# Reading a minibinder interface, mutation by mutation

The target is a glutathione S-transferase C-terminal domain-containing protein from Alphaproteobacteria, and the binder is a 67-residue miniprotein. All structures and binding effects here are computed, and would need experiments to confirm.

Target sequence: KYRRQDWYPTEAPEEAAVVQWLMVAESEIARGPNDARLHDKFGYQIDVAGARAKAGRILEVLEQHLSTRDWLEVGRPTIADIACFPYVALSHEGGVSLEPYRAVRGWVDRIKALPDFTPMPAI

Starting binder: SRYPPLSPADREDFRQVAAGELRMLYRALSPYLSLDEIRALFRRMMRRHPGLDADEVIDAVIREEQQ

In silico complex, binder last:
């Protein structure tokens, strides 16, 4: 079984890296693919063209980062991966296809292969 | 805040995405974190799931997982 340090690292450089991805989940992913989905699927009043542009930018950042890594940080799954995962995986529901992002799709598949993965609608 | 009332079906779909994330986190972390630590993390994660009552979703997931 993983220990607390395995999923939520407490060593300063690793903890800082994981926290930075939590902030990305709360910011770039929230304002990009999540907002686009809120507009398209739930009818929220959102600048969807702006949200889709932000989604493309964060997906490109993720693609480049994951092109040489299986997990976002520390070489193993952490809460960073789980926090960033749902709305990236659902970006198609906001009109942003993952087709161009092979490394992102591979990472989504790795998360879905985790022993504790819980199915979610359209994932 | 620009979140209009959701239909019951739309709210349930939205809630299940949020709950699925929290279930994964609970299962990964519950052997190692206190309930207070888990709730603090879950409140942070619920910021990315707007339009839902965060405490309601958190309480439901924890109650379900403790069964």
């Amino acid at each position: 079984k993983y220990r607390r340090q395995d999923w939520y690292p407490t060593e300063a450089p690793e903890e800082a890296a994981v926290v930075q991805w939590l902030m990305v989940a709360e910011s770039e992913i929230a304002r990009g693919p999540n907002d686009a989905r809120l507009h398209d699927k739930f009818g929220y009043q959102i600048d969807v063209a702006g949200a889709r542009a932000k989604a493309g930018r964060i997906l490109e950042v993720l693609e480049q980062h994951l092109s040489t890594r299986d997990w976002l940080e520390v070489g193993r799954p952490t809460i960073a991966d789980i926090a960033c995962f749902p709305y990236v995986a659902l970006s198609h529901e906001g009109g942003v296809s993952l087709e161009p992002y092979r490394a992102v799709r591979g990472w989504v598949d790795r998360i879905k292969a985790l022993p504790d993965f819980t199915p979610m609608p359209a994932i | 805040s620009r979140y209009p009332p959701l239909s019951p079906a739309d709210r349930e779909d939205f809630r299940q995405v949020a709950a699925g994330e929290l279930r994964m986190l609970y299962r990964a972390l519950s052997p190692y974190l206190s309930l207070d630590e888990i709730r603090a993390l879950f409140r942070r994660m619920m910021r990315r799931h707007p339009g839902l009552d965060a405490d309601e979703v958190i309480d439901a997931v924890i109650r379900e997982e403790q069964q």

The binder's first helix lies along a largely hydrophobic stretch of the target that includes F42, L90, I82, I79 and W7. Its second helix sits by target L22, E26 and A83. Binder loops reach target Y44 and Y87 at one end and target R4 at the other.

Mutations always refer to the binder. Each variant is built on and compared with the template, the best design so far.

## 1. What does D10N do in the first helix?

Prediction: affinity is about the same, so the template stays. Asparagine rests against target F42 just as aspartate does, suggesting that this contact does not need a charge.

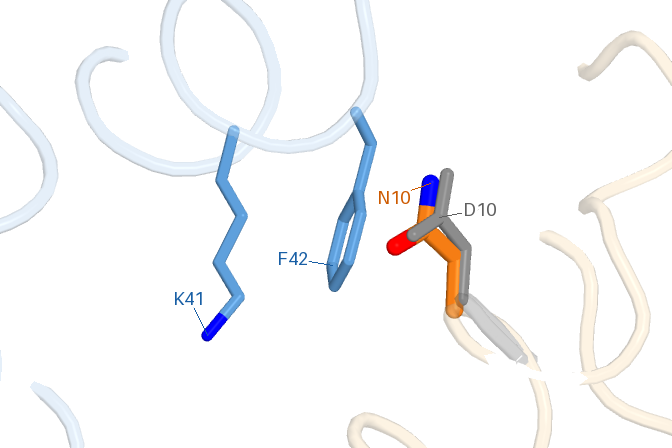
D10N beside target K41 and F42, with the old side chain gray, the new one orange and target residues blue. Only one of the repeated predictions is pictured each time, with dashes for its possible hydrogen bonds; the text goes by what most predictions agree on, which may be fewer bonds.

## 2. How does V17M/L29S fare?

Prediction: the pair comes out behind and is dropped. Methionine keeps target Y87 and L90 and trades P121 for M120. The small, polar serine loses leucine's contact with target I79, and binder D13 loses its salt bridges. Either mutation could be responsible.

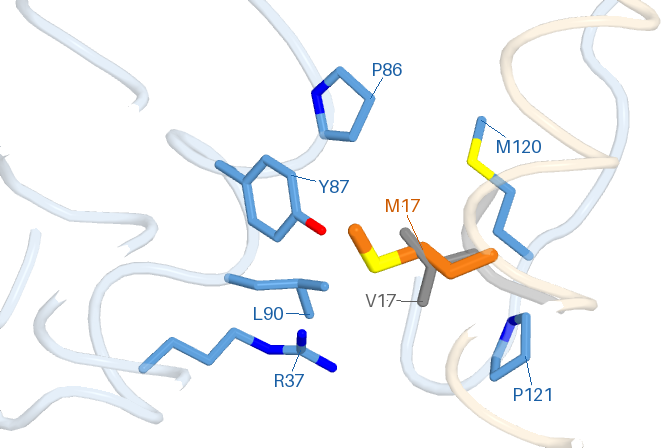
V17M among target Y87, L90, M120 and P121.

## 3. What about D10E/R27Q?

Prediction: affinity is lower. The longer glutamate adds a hydrogen bond to target Y44, while glutamine stays against target D116. Binder L6 and L29, however, lose target F42 and I79 respectively, which may outweigh the new bond.

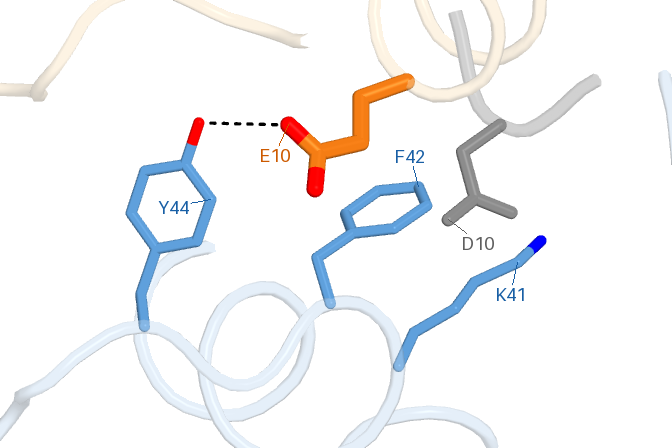
D10E near target K41, F42 and Y44.

## 4. What follows from L41Q in the second helix?

Prediction: this variant falls behind the template. Leucine only grazes target I79, and glutamine only grazes target Y8, L22 and I79. Such faint contacts explain little, though the amide finds no hydrogen-bond partner on the target here.

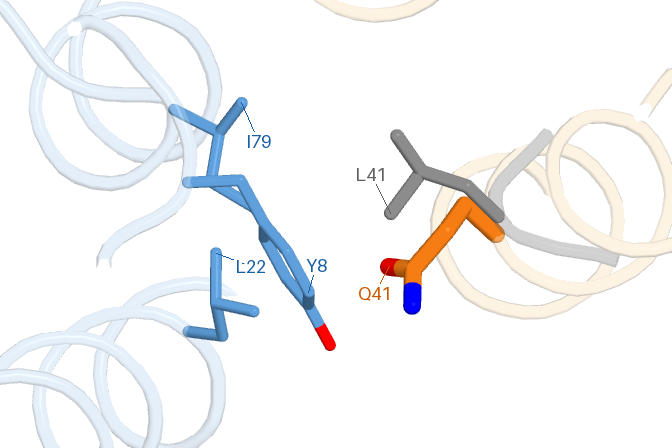
L41Q with target Y8, L22 and I79.

## 5. How does D13Y/R47H compare?

Prediction: affinity drops. Tyrosine adds packing and a hydrogen bond to target E93, but gives up aspartate's salt bridges to target R37 and K41. Histidine loses arginine's slight touch on target E26. The lost charge pairing is one possible cause.

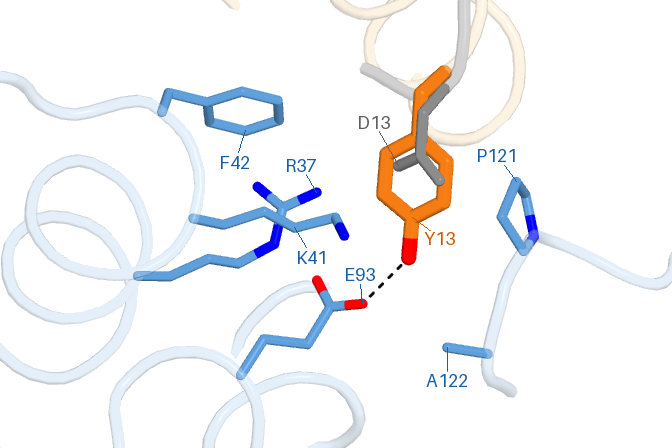
D13Y among target R37, K41, F42 and E93.

## 6. What happens with L25K/M45F?

Prediction: affinity is far lower. Lysine brings a charge to the hydrophobic patch where leucine meets target I79 and I82, and loses I79. Phenylalanine fails to keep methionine's contact with target A83. Both mutations plausibly disturb the center of the interface.

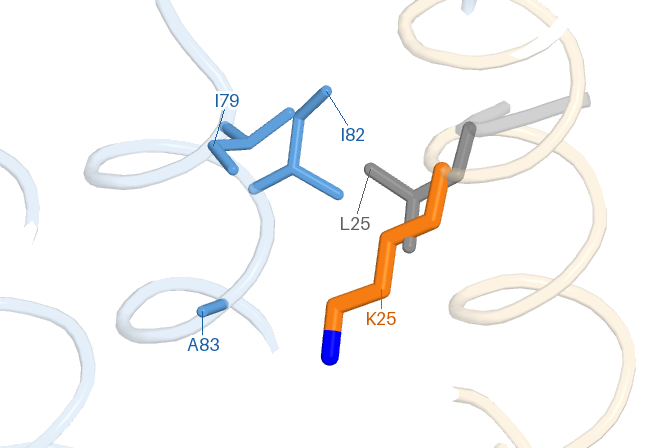
L25K facing target I79, I82 and A83.

## 7. Where does L33K/L41Q land?

Prediction: it comes out ahead and becomes the template. In the loop, position 33 leaves target R4, and the lysine forms a salt bridge with target E15 and a hydrogen bond with Y8. Binder Q41 now hydrogen-bonds to target E26, and binder Y32 shifts onto target Y8 and T10.

Since L41Q alone falls behind, L33K makes the difference, either by itself or by giving the glutamine a better setting.

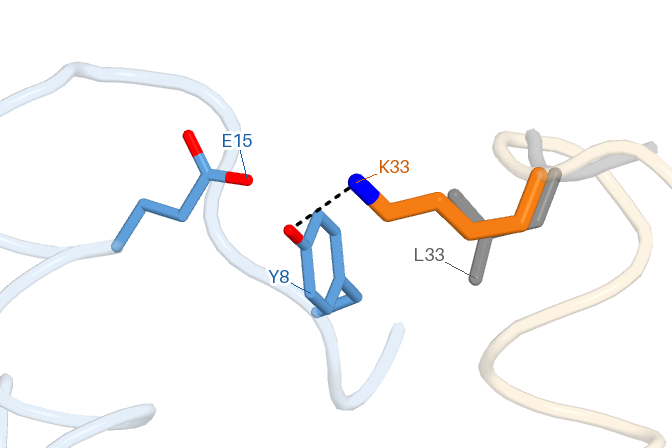
L33K with target Y8 and E15, the old binder laid onto the new pose.

## 8. What does L25Y/K33R do?

Prediction: the template keeps its lead. Tyrosine still meets target I79 and I82. Arginine preserves the positive charge but loses the bonds to target E15 and Y8, so side-chain shape may matter too, although the bulkier tyrosine could share the blame.

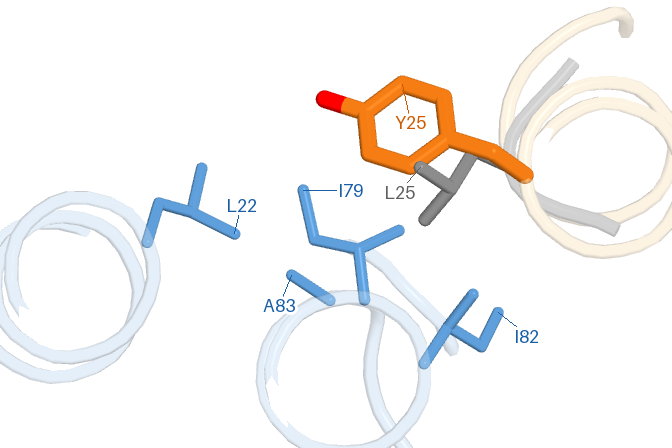
L25Y near target L22, I79, I82 and A83.

## 9. What is the effect of Y3L, near the N terminus?

Prediction: affinity is lower. Both side chains lie against target Y44, and an aromatic ring may simply suit that neighbor better. Binder V17 also loses target M120, so the cost need not be local.

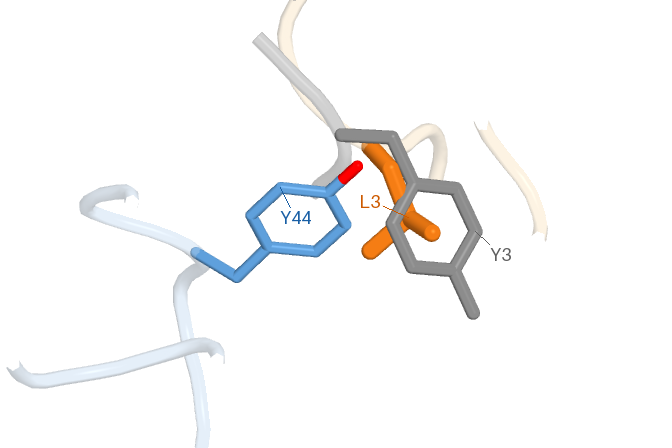
Y3L beside target Y44.

## 10. How does L25V/A28L turn out?

Prediction: it comes out far behind. The shorter valine keeps target I79 and I82, while the larger leucine adds I79 to alanine's contact with target W7. Binder K33 and Q41 lose their hydrogen bonds, suggesting that the redistributed bulk changes how the helix sits.

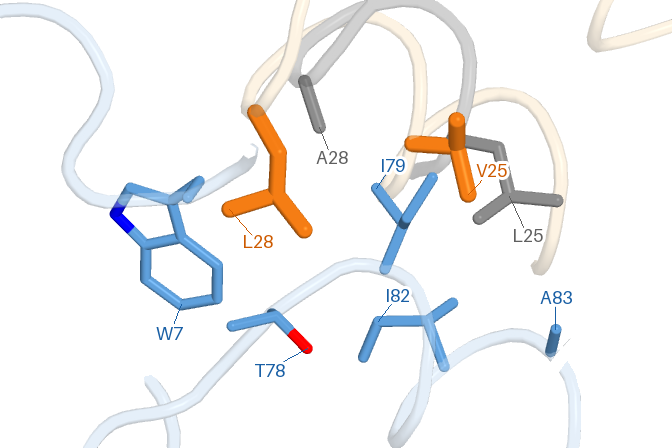
A28L and L25V facing target W7, I79 and I82.

## 11. What comes of R2F/Y32Q?

Prediction: affinity falls. Position 2 loses its backbone hydrogen bond with target Q45. Glutamine exchanges tyrosine's packing on target Y8 and T10 for hydrogen bonds to target D6 and the Y8 backbone. Binder K33 and Q41 again lose their hydrogen bonds, and the new ones apparently fail to compensate.

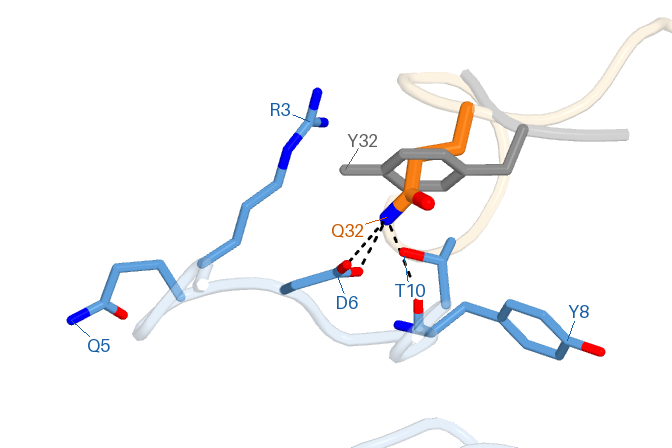
Y32Q near target D6, Y8 and T10.

## 12. How about D13F/Y32L?

Prediction: affinity is much lower. Phenylalanine lies against target K41, P121 and A122 but cannot replace aspartate's salt bridges. Leucine keeps target Y8 and T10, with a smaller surface than tyrosine offers.

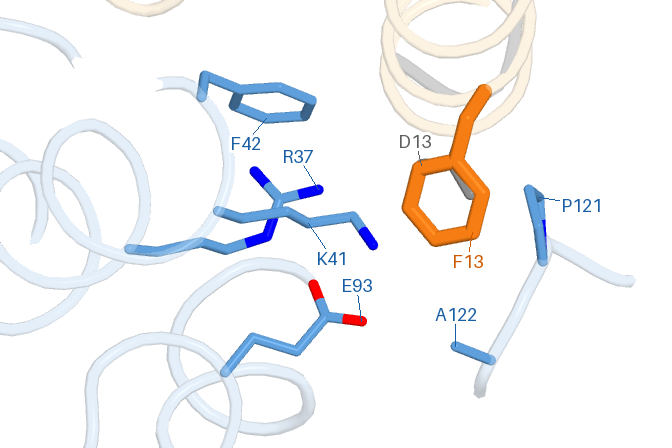
D13F among target R37, K41, P121 and A122.

## 13. What changes with L6I/Y32L?

Prediction: this variant is behind the template. Isoleucine keeps target F42 but loses Y44, and L32 now meets target Q5 and Y8. The drop is smaller than with D13F/Y32L, hinting that D13F carries a cost of its own.

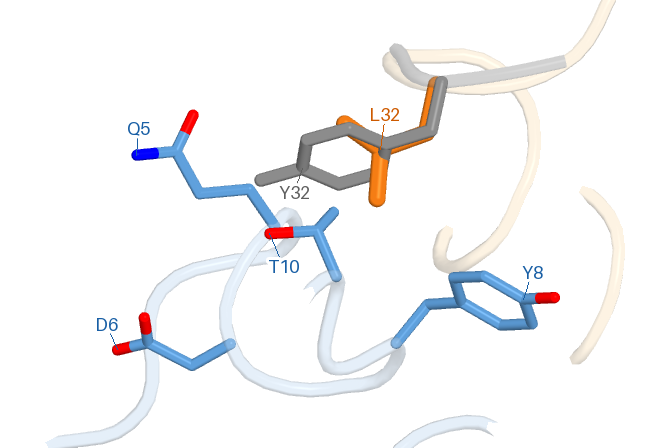
Y32L near target Q5, Y8 and T10.

## 14. What does A28T/Y32R bring?

Prediction: lower affinity. Threonine keeps target W7, adds Y8 and I79, and hydrogen-bonds to the target's R4 backbone. Arginine retains tyrosine's partners, target Y8 and T10. The contacts do not explain the decline, though threonine is generally less suited to a helix than alanine.

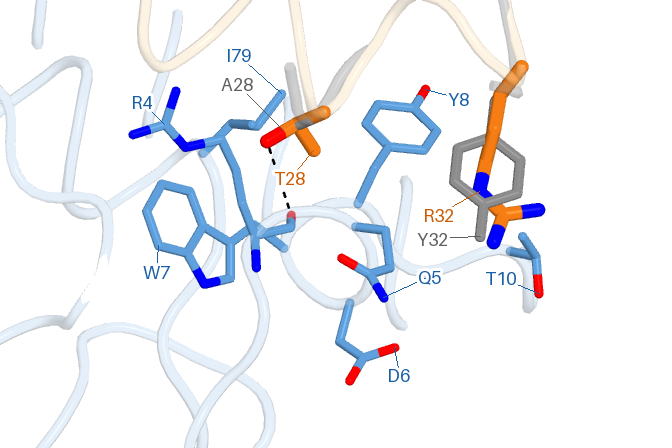
A28T and Y32R with target R4, W7, Y8, T10 and I79.

## 15. How does F14E/V17L perform?

Prediction: affinity is higher, and both mutations enter the template. Glutamate gives up phenylalanine's contact with target L38, keeps F42 and forms a salt bridge with R37, while binder D13 loses its own salt bridges. Leucine keeps target L90 and M120 but leaves Y87 and P121. Better polar pairing or a better hydrophobic fit could explain the gain, as neither mutation is tested alone.

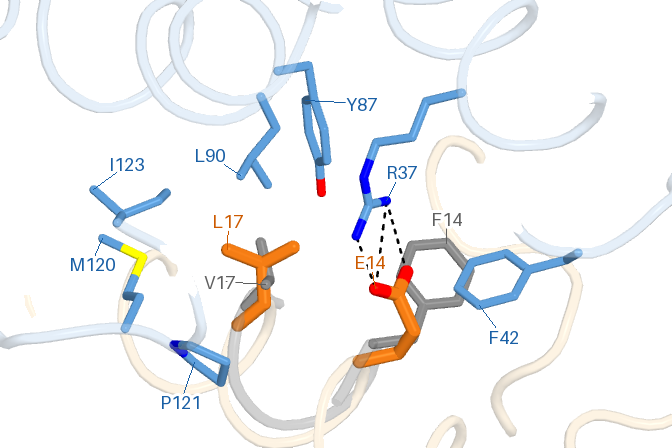
V17L and F14E with target R37, F42, L90 and M120.

## 16. What happens with E21Q, midway along the first helix?

Prediction: affinity is essentially unchanged, and E21 stays. Glutamine keeps target P86, and its amide donates hydrogen bonds to the backbone of target I82 and A83. Those bonds may only repay the cost of shedding water.

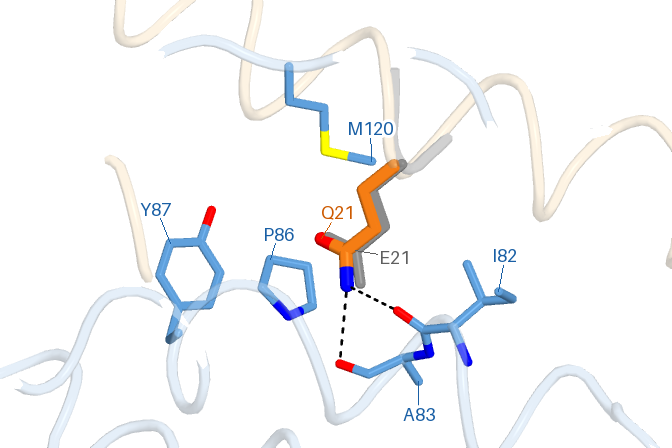
E21Q beside target I82, A83 and P86.

## 17. Where does P4M/E14Q stand?

Prediction: it is about level with the template, which stays. Methionine only brushes target Y44, where proline packs. Glutamine keeps target F42 and replaces the salt bridge to R37 with a hydrogen bond. Unless the mutations offset each other, a neutral polar partner seems enough for that arginine.

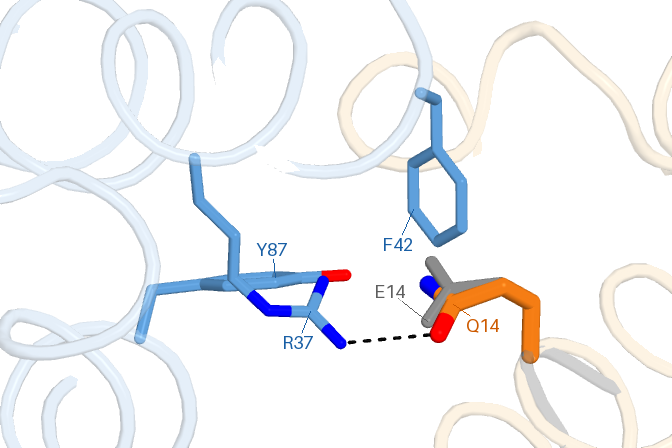
E14Q near target R37, F42 and Y87.

## 18. What results from R2I/A28N?

Prediction: the variant comes out behind. Isoleucine loses arginine's faint contact with target Y44 and Q45. Asparagine presses a polar group against target W7 and I79 without gaining a hydrogen bond to the target, which may suit that spot less well than alanine.

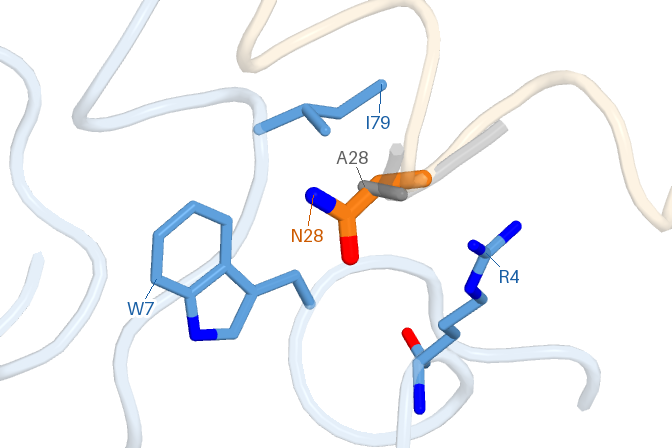
A28N near target R4, W7 and I79.

## 19. What does H49N do in the loop after the second helix?

Prediction: affinity rises, making this the template. Asparagine keeps the hydrogen bond to target Y87 without histidine's ring packing, and binder L17 gains target I123. The smaller side chain may let the binder settle more comfortably.

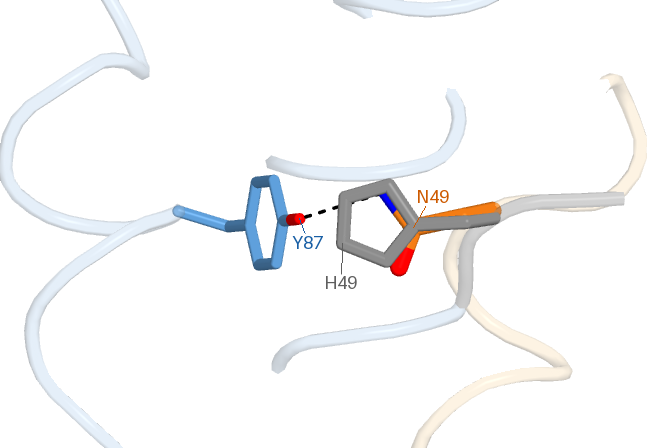
H49N beside target Y87.

## The best design

The best design carries F14E/V17L/L33K/L41Q/H49N. Its predicted affinity is far higher than that of the starting binder, and its interface is modelled with confidence.

Final binder: SRYPPLSPADREDERQLAAGELRMLYRALSPYKSLDEIRAQFRRMMRRNPGLDADEVIDAVIREEQQ

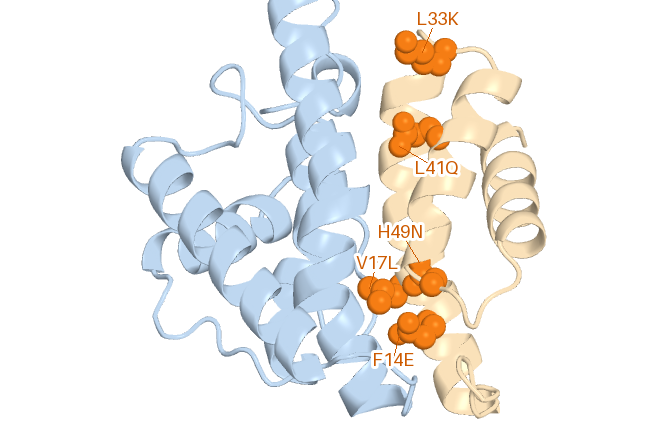
The whole final complex, with the target pale blue, the binder pale orange and side chains that differ from the start as orange spheres.

## What this target wants

The predictions favor a hydrophobic face on the first helix. Binder L17 meets target L90 and M120, M24 and L25 cover target I82, L25 and L29 meet target I79, and a small A28 sits against target W7. At either end, they favor tyrosines, with binder Y3 on target Y44 and Y32 on target Y8 and T10.

Around that face, they favor well-placed polar groups: glutamate or glutamine at 14 for target R37, lysine at 33 for target E15 and Y8, and asparagine at 49 for target Y87. Binder Q41 and R44 engage target E26, though Q41 is supported only alongside K33. Binder R48 bonds to the target backbone at N34 and A83, and is never varied.

The predictions argue against aromatics at 13, larger residues at 28, and replacing L25 or Y32, although all of that evidence comes from paired mutations. They also give no reason to chase extra hydrogen bonds for their own sake, since several variants add them and still finish level or behind.